The target is an MmcQ/YjbR family DNA-binding protein from Actinomycetes.

Target sequence: MTLTWQDVVTMATELPEVAESTWWRSPGLKVAGKGFARLRVEAEGGLALRCDLAEKHALLASGDPAFYTTPHYDGSPYILVDLDRVDEGRLRELLDAAWWLAAPAAARRRRERAADTA

Starting minibinder sequence: SLEEKERRVKEIQKTEEYQEFKERMAREARELLSKLSMEELERFLKREYAKFLAKRLGIEDVEALKKKVNYINFGVYGFLDDVDELAPQ

Here is the predicted structure of the unmutated complex.
Amino acid sequence: MTLTWQDVVTMATELPEVAESTWWRSPGLKVAGKGFARLRVEAEGGLALRCDLAEKHALLASGDPAFYTTPHYDGSPYILVDLDRVDEGRLRELLDAAWWLAAPAAARRRRERAADTA
Amino acid sequence: SLEEKERRVKEIQKTEEYQEFKERMAREARELLSKLSMEELERFLKREYAKFLAKRLGIEDVEALKKKVNYINFGVYGFLDDVDELAPQ
Repeated sequence: MTLTWQDVVTMATELPEVAESTWWRSPGLKVAGKGFARLRVEAEGGLALRCDLAEKHALLASGDPAFYTTPHYDGSPYILVDLDRVDEGRLRELLDAAWWLAAPAAARRRRERAADTA
Repeated sequence: SLEEKERRVKEIQKTEEYQEFKERMAREARELLSKLSMEELERFLKREYAKFLAKRLGIEDVEALKKKVNYINFGVYGFLDDVDELAPQ
């Protein structure tokens, strides 16, 4: 099943304080002004998603072809995701993790407080 | 120590010199948008960031700059976000 950028935006905006943005000519997502996802339009797709380095290495080692990297992204805290191959549930988990990595402390606390009252 | 080096980078990031650098990079990025792919532009900006920090940290050895000096890349993605906010707006 192929996921689109619109699907990614829909999933991500379920998280608090997420806004669509544009990184130059590429669609992107920010939490409280901090970027955590970008669509790579000029490289024929692929989602660049903020990712813990240990998790990135695990994903690349897993054998799941949805996850990849390039020399440009080696050593960076971003994993590349093939939206034609990634499982939707897995992507939701990774988007949530990316949110936590990128969110300022105040935004994280606001989310934690909202969860306590919900 | 790595913690001490990160503190030095944070101090550099508070200077007017750093703010002027970000503004200059935003202007250069706007000029390069029609000439470079996004990956090429990010590579250029990352290189300029590393050079800016290396100079202020007293790193003059080109071989040290070519080797992965993890602490001079500290904060590079925050820098990229800031330049993005300054440039396409």

All structures and binding outcomes here were predicted in silico, and none was measured.

With tyrosine in place of binder Asp81, the predicted binding call was a loss against the starting design, which served as the parent. Asp81, on helix 5, had hydrogen-bonded to the backbone of target Gly35. The variant could not be placed reliably on the target, perhaps because a bulky ring cannot stand in for a short carboxylate so close to the main chain.

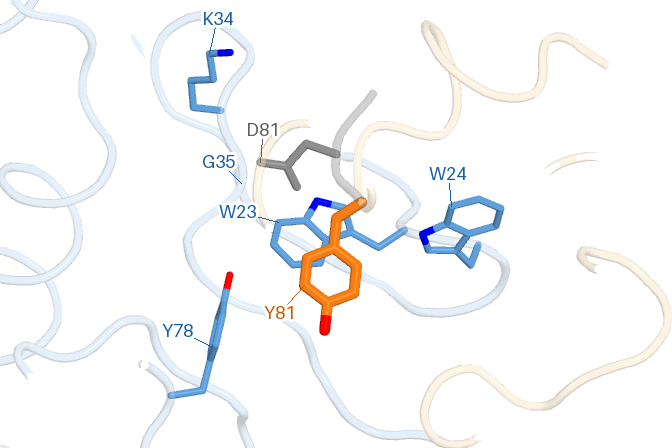
Tyrosine (orange) in place of binder Asp81 (gray), with target Trp23, Trp24, Lys34, Gly35 and Tyr78 in blue. Here and below, any dashes link polar atoms that lie close in one sampled model; only those that persist from model to model count as bonds in the text.

The variant with methionine in place of binder Glu42 had lower predicted affinity than the parent. From helix 3, the glutamate had rested against target Trp23, formed a salt bridge with Arg38 and hydrogen-bonded to His72. Methionine offers similar reach without the charge, and its binding mode was uncertain.

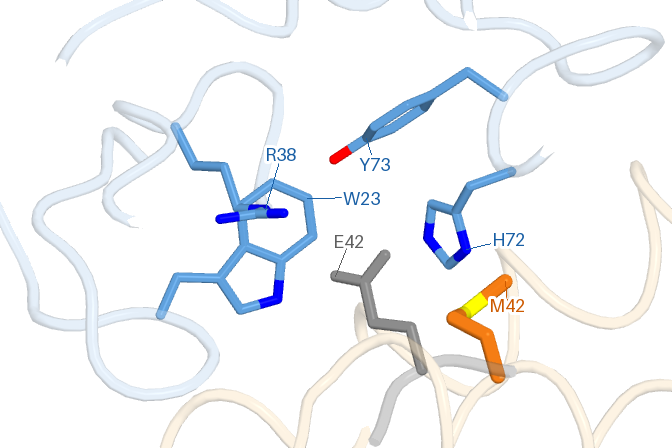
Methionine in place of binder Glu42, with target Trp23, Arg38, His72 and Tyr73.

Lysine in place of binder Glu39, together with glutamate in place of Asp82, was predicted to reduce affinity. Glu39 had paired with target Arg40 and lain against His72, whereas Asp82 only grazed target Lys34. No dependable complex emerged. Reversing the charge beside an arginine was a plausible cause, although the mutations were not separated.

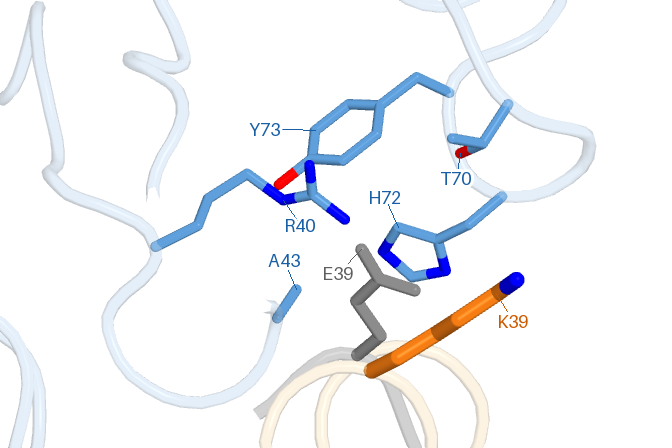
Lysine in place of binder Glu39, overlaid on the parent's pose, with target Arg40 and His72.

For valine in place of binder Glu42, the computed call was a loss of binding. The variant's position on the target was unresolved, but a short, branched hydrocarbon could supply neither the salt bridge to target Arg38 nor the hydrogen bond to His72.

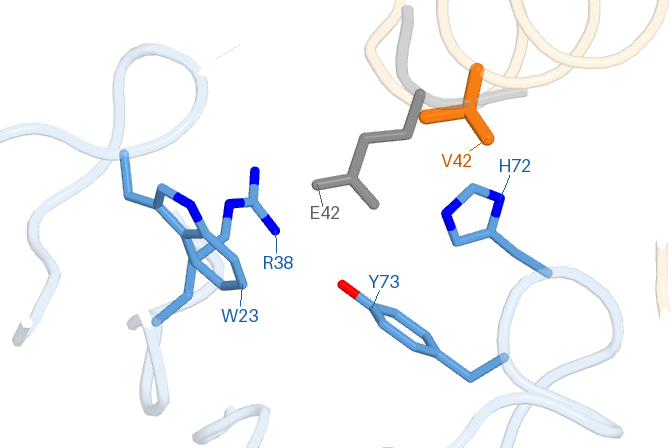
Valine in place of binder Glu42, with target Trp23, Arg38, His72 and Tyr73.

A variant combining histidine in place of binder Ser37 with leucine in place of Glu42 fell below the parent in modelled affinity. Ser37, in a loop, had only brushed the target's own Glu42. The new contacts could not be read with confidence, though leucine, like methionine and valine, removed the charge that had paired with target Arg38.

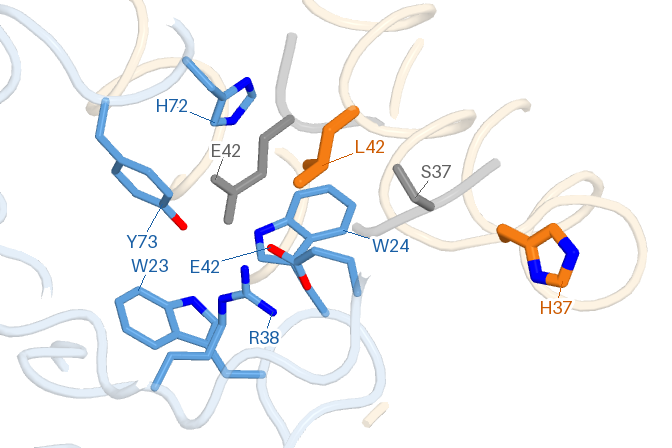
Histidine and leucine in place of binder Ser37 and Glu42, with target Trp23, Trp24, Arg38, Glu42 and His72.

Arginine in place of binder Glu39, with glutamate in place of Asp84, was modelled as affinity-reducing. Asp84 had touched target Trp23, hydrogen-bonded to the Trp24 backbone and paired with Lys30. The variant had no well-defined placement. Arginine may have repelled target Arg40, and the longer acid may have fitted the backbone site poorly.

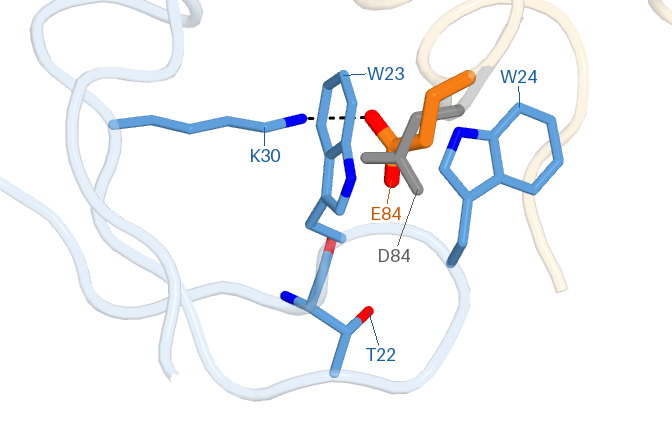
Glutamate in place of binder Asp84, with target Thr22, Trp23, Trp24 and Lys30.

The binding prediction for proline in place of binder Glu39 was a loss. Proline cannot form the salt bridge to target Arg40, and its ring restricts the backbone, which might have disturbed helix 3. The modelled complex was too uncertain to distinguish these effects.

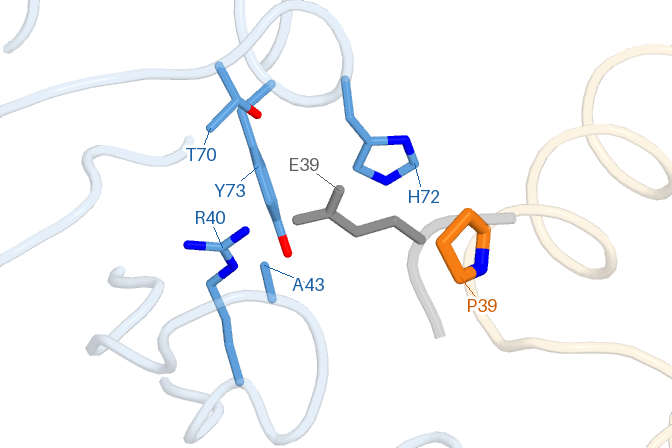
Proline in place of binder Glu39, with target Arg40, His72 and Tyr73.

The variant with glycine in place of binder Ile72 and aspartate in place of Gly78 had higher predicted affinity than the parent. Neither original residue had held a steady contact. Now Gly72 lightly touched target Pro77, and Asp78, on helix 5, formed a salt bridge with target Lys34. Elsewhere, binder Met38 and Leu45 met target Arg25 and Trp23, respectively, and binder Asn70 hydrogen-bonded to the backbone of target Asp74, while binder Glu42 lost its hydrogen bond to target His72. The new charge pair was an attractive explanation, but neither mutation was tested alone. Both were carried forward.

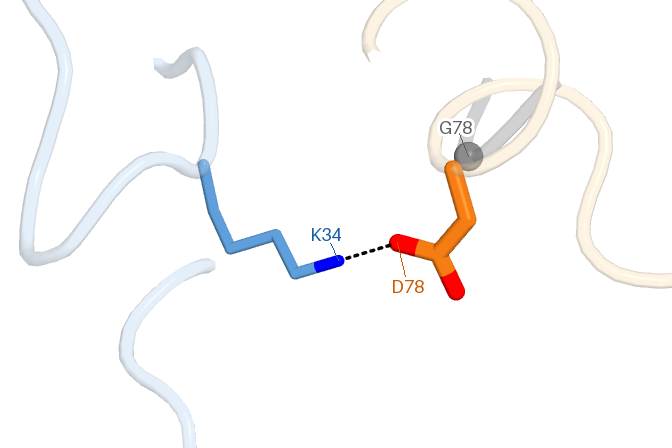
Aspartate in place of binder Gly78, with target Lys34.

Tryptophan in place of binder Val83 was predicted to reduce affinity sharply. Valine had made only glancing contact with target Trp24 in this parent, and the variant found no convincing fit. The space beside that ring probably could not hold a second indole: a light contact need not mean spare room.

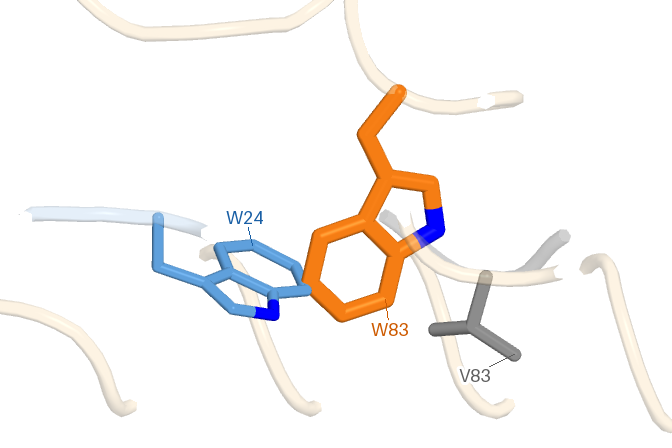
Tryptophan in place of binder Val83, overlaid on the parent's pose, with target Trp24.

For alanine in place of binder Tyr71, the predicted binding call was a gain. The tyrosine, on helix 4, had leaned on target Gly75, whereas alanine made a backbone-to-backbone hydrogen bond with it. Removing the ring apparently let the main chains meet. Binder Leu45 lost its packing against target Trp23, and binder Leu80 its backbone hydrogen bond to the same residue, yet this variant became the parent.

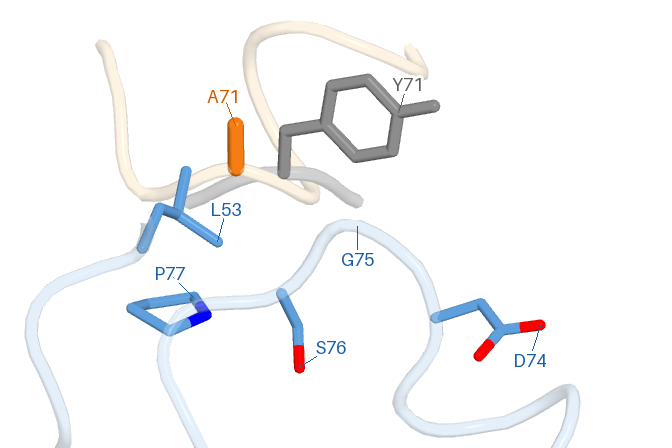
Alanine in place of binder Tyr71, with target Leu53, Asp74, Gly75, Ser76 and Pro77.

The variant with glutamine in place of binder Glu42 had far lower computed affinity than the parent. Glutamate had contacted target Trp23 and His72 while pairing with Arg38; glutamine lay against target Trp24 instead. The surrounding interface shifted too: binder Ala29 and Leu33 lost contact with Trp24, and binder Glu39 came near the like-charged target Glu42. Since glutamine nearly matches glutamate in shape, the missing charge was the likely cause.

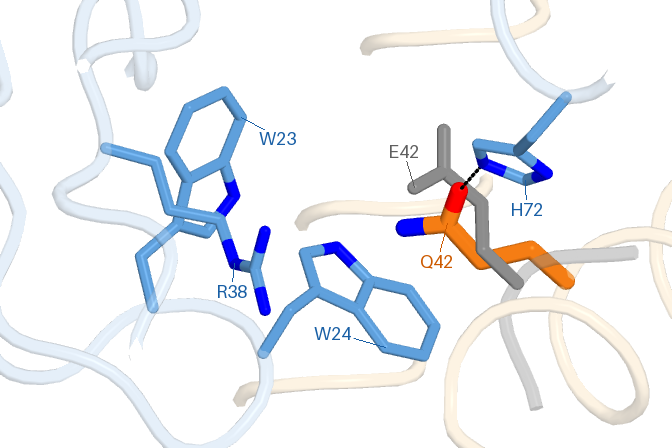
Glutamine in place of binder Glu42, with target Trp23, Trp24, Arg38 and His72.

Lysine in place of binder Val83 was modelled as strongly affinity-reducing. Valine sat against target Trp24 in this parent, while the variant gave no trustworthy arrangement. Taken with the tryptophan result, this suggested a site suited to a compact, nonpolar side chain.

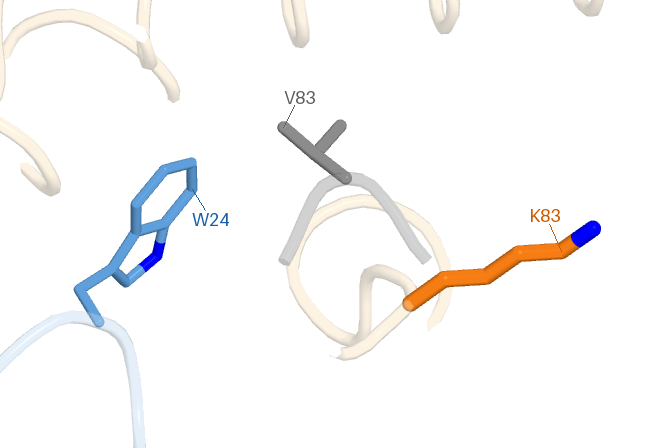
Lysine in place of binder Val83, overlaid on the parent's pose, with target Trp24.

With aspartate in place of binder Glu42, the binding prediction was a large loss. Aspartate kept the charge but was shorter by a methylene group, and its contacts could not be established. The position seemed to need glutamate's reach as well as its charge to engage target Arg38 while lying against Trp23 and His72.

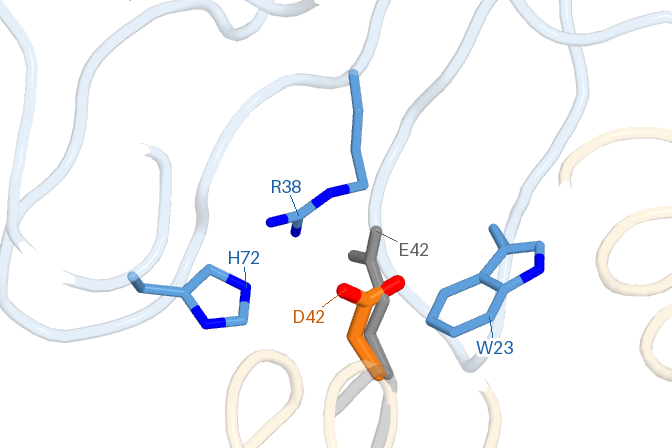
Aspartate in place of binder Glu42, with target Trp23, Arg38 and His72.

The variant with lysine in place of binder Pro88 exceeded the parent in predicted affinity. Proline, at the end of helix 5, had made no lasting contact, whereas lysine hydrogen-bonded to target Thr22. A long, flexible donor could presumably reach a partner unavailable to proline. Binder Leu33 and Met38 also gained contacts with target Arg25 and Ser26, respectively, and the mutation was kept.

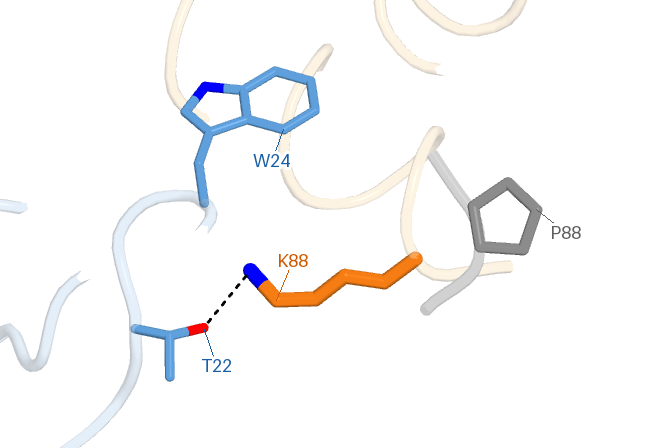
Lysine in place of binder Pro88, with target Thr22 and Trp24.

Phenylalanine in place of binder Tyr77, together with methionine in place of Asp84, was predicted to weaken binding greatly. Tyr77 had nestled against target Arg50, Pro77 and Tyr78, and Asp84 against target Trp23 and Trp24. No reliable structure showed what replaced these contacts, but methionine's side chain could not have reproduced aspartate's hydrogen bond to the Trp24 backbone, which may have contributed.

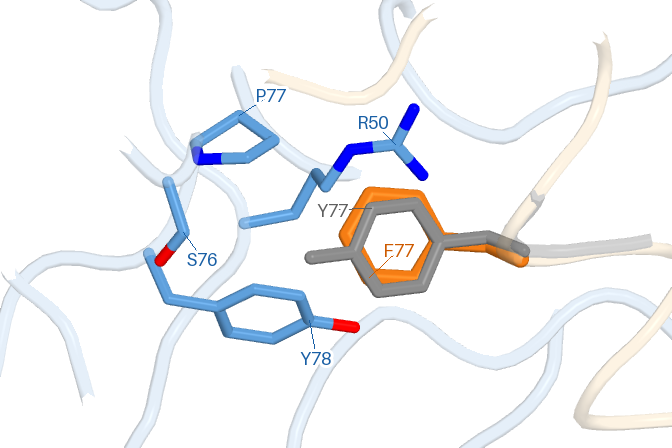
Phenylalanine in place of binder Tyr77, overlaid on the parent's pose, with target Arg50, Pro77 and Tyr78.

For threonine in place of binder Ser37 and glutamate in place of Asn70, the computed binding call was a loss. Threonine skimmed target Arg25 and Glu42 just as serine had. Glu70, however, lost asparagine's hydrogen bond to the backbone of target Asp74, and binder Met38 drew away from target Ser26. An amide can donate a hydrogen bond where a carboxylate cannot, a possible reason for the pair's result.

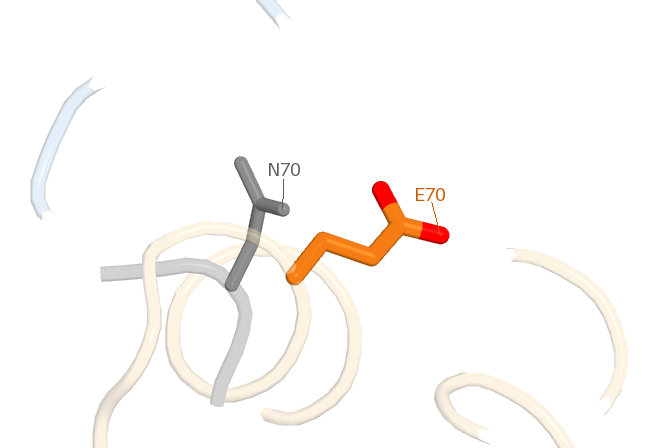
Glutamate in place of binder Asn70, with the parent overlaid on the variant's pose and no target residue near enough to draw.

The variant with glutamine in place of binder Glu39 and tyrosine in place of Lys88 had much lower predicted affinity than the parent. It gave up both the charge that paired with target Arg40 and the amine-bearing side chain that reached target Thr22. Its docking was uncertain, and either mutation or both could have been responsible.

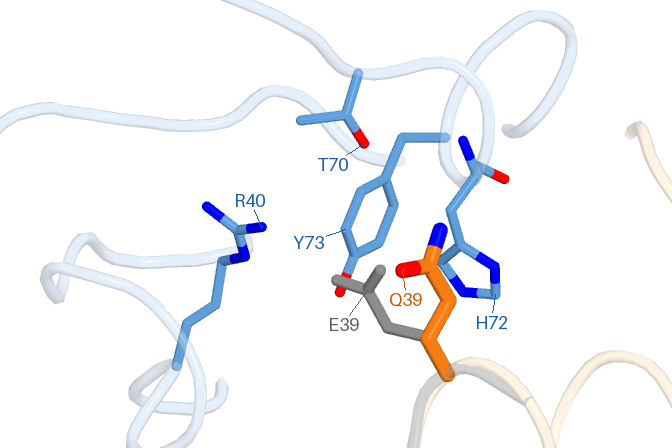
Glutamine in place of binder Glu39, overlaid on the parent's pose, with target Arg40 and His72.

Aspartate in place of binder Met38, with asparagine in place of Asp84, was modelled as affinity-enhancing. Asp38 retained methionine's contacts with target Trp24, Arg25 and Glu42. It added a salt bridge to Arg25 and hydrogen bonds to the target's Ser26 side chain and the Arg25 and Ser26 backbone, which may have outweighed the nearby negative charge of target Glu42. Asn84 preserved the contacts with target Trp23 and Trp24 and also bonded to the Thr22 backbone, as suits an amide that can both donate and accept. Both mutations entered the parent, their separate contributions unknown.

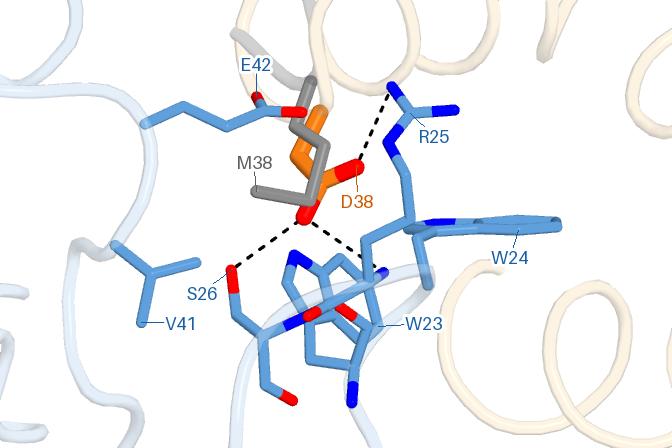
Aspartate in place of binder Met38, with target Trp24, Arg25, Ser26 and Glu42.

For phenylalanine in place of binder Tyr77 and asparagine in place of Asp82, the predicted binding call was essentially no change, and the parent was retained. Phenylalanine kept the ring's contacts with target Arg50, Pro77 and Tyr78, while Asn82 lost only a faint touch on target Lys34. The tyrosine hydroxyl thus looked dispensable, making methionine at position 84 the likelier culprit in the earlier variant containing Phe77.

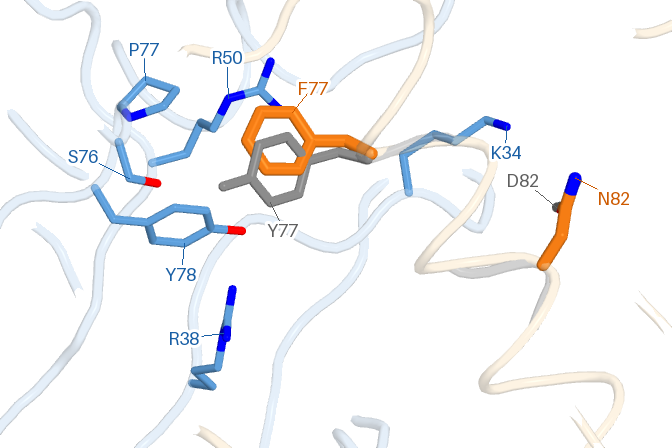
Phenylalanine and asparagine in place of binder Tyr77 and Asp82, with target Lys34, Arg50, Pro77 and Tyr78.

The best design overall carried Asp38, Ala71, Gly72, Asp78, Asn84 and Lys88. It ranked far above the start in predicted binding, and its interface was modelled with confidence.

Final minibinder sequence: SLEEKERRVKEIQKTEEYQEFKERMAREARELLSKLSDEELERFLKREYAKFLAKRLGIEDVEALKKKVNAGNFGVYDFLDDVNELAKQ

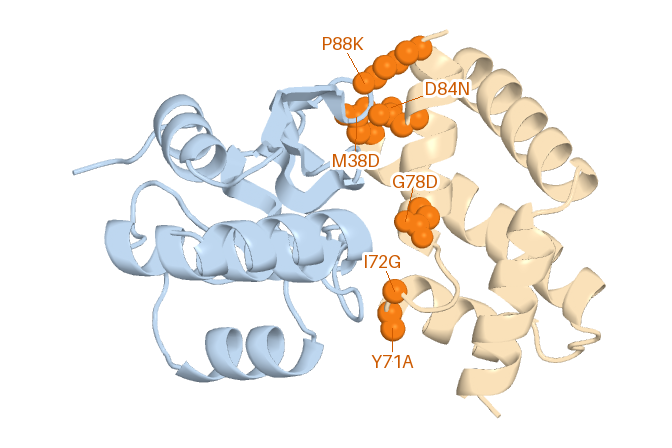
The final complex, with the target pale blue, the binder pale orange and side chains that differ from the start as orange spheres.

The predictions favored a binder that surrounded target Trp23 and Trp24 with modest nonpolar side chains: Ala29, Leu33, Leu41, Leu45, Val83 and Ala87 against Trp24, and Leu80 against Trp23. An aromatic ring at binder position 77 covered target Arg50, Pro77 and Tyr78. Around this packing, binder acids met target bases, with Asp38 pairing with Arg25, Glu39 with Arg40, Glu42 with Arg38, Asp78 with Lys34 and Glu85 with Lys30.

They also favored hydrogen bonds to the target's backbone, made by short polar side chains at binder positions 38, 70, 81 and 84, by lysine at 88, and by the main chain of a small residue at 71. The binder changes to avoid were replacing Glu42, even with glutamine or aspartate, putting a large or charged residue at 83, and putting a bulky ring at 81. Variants that removed Glu39 or Asn70, or lengthened residue 84, were also disfavored, although most of that evidence came from paired mutations.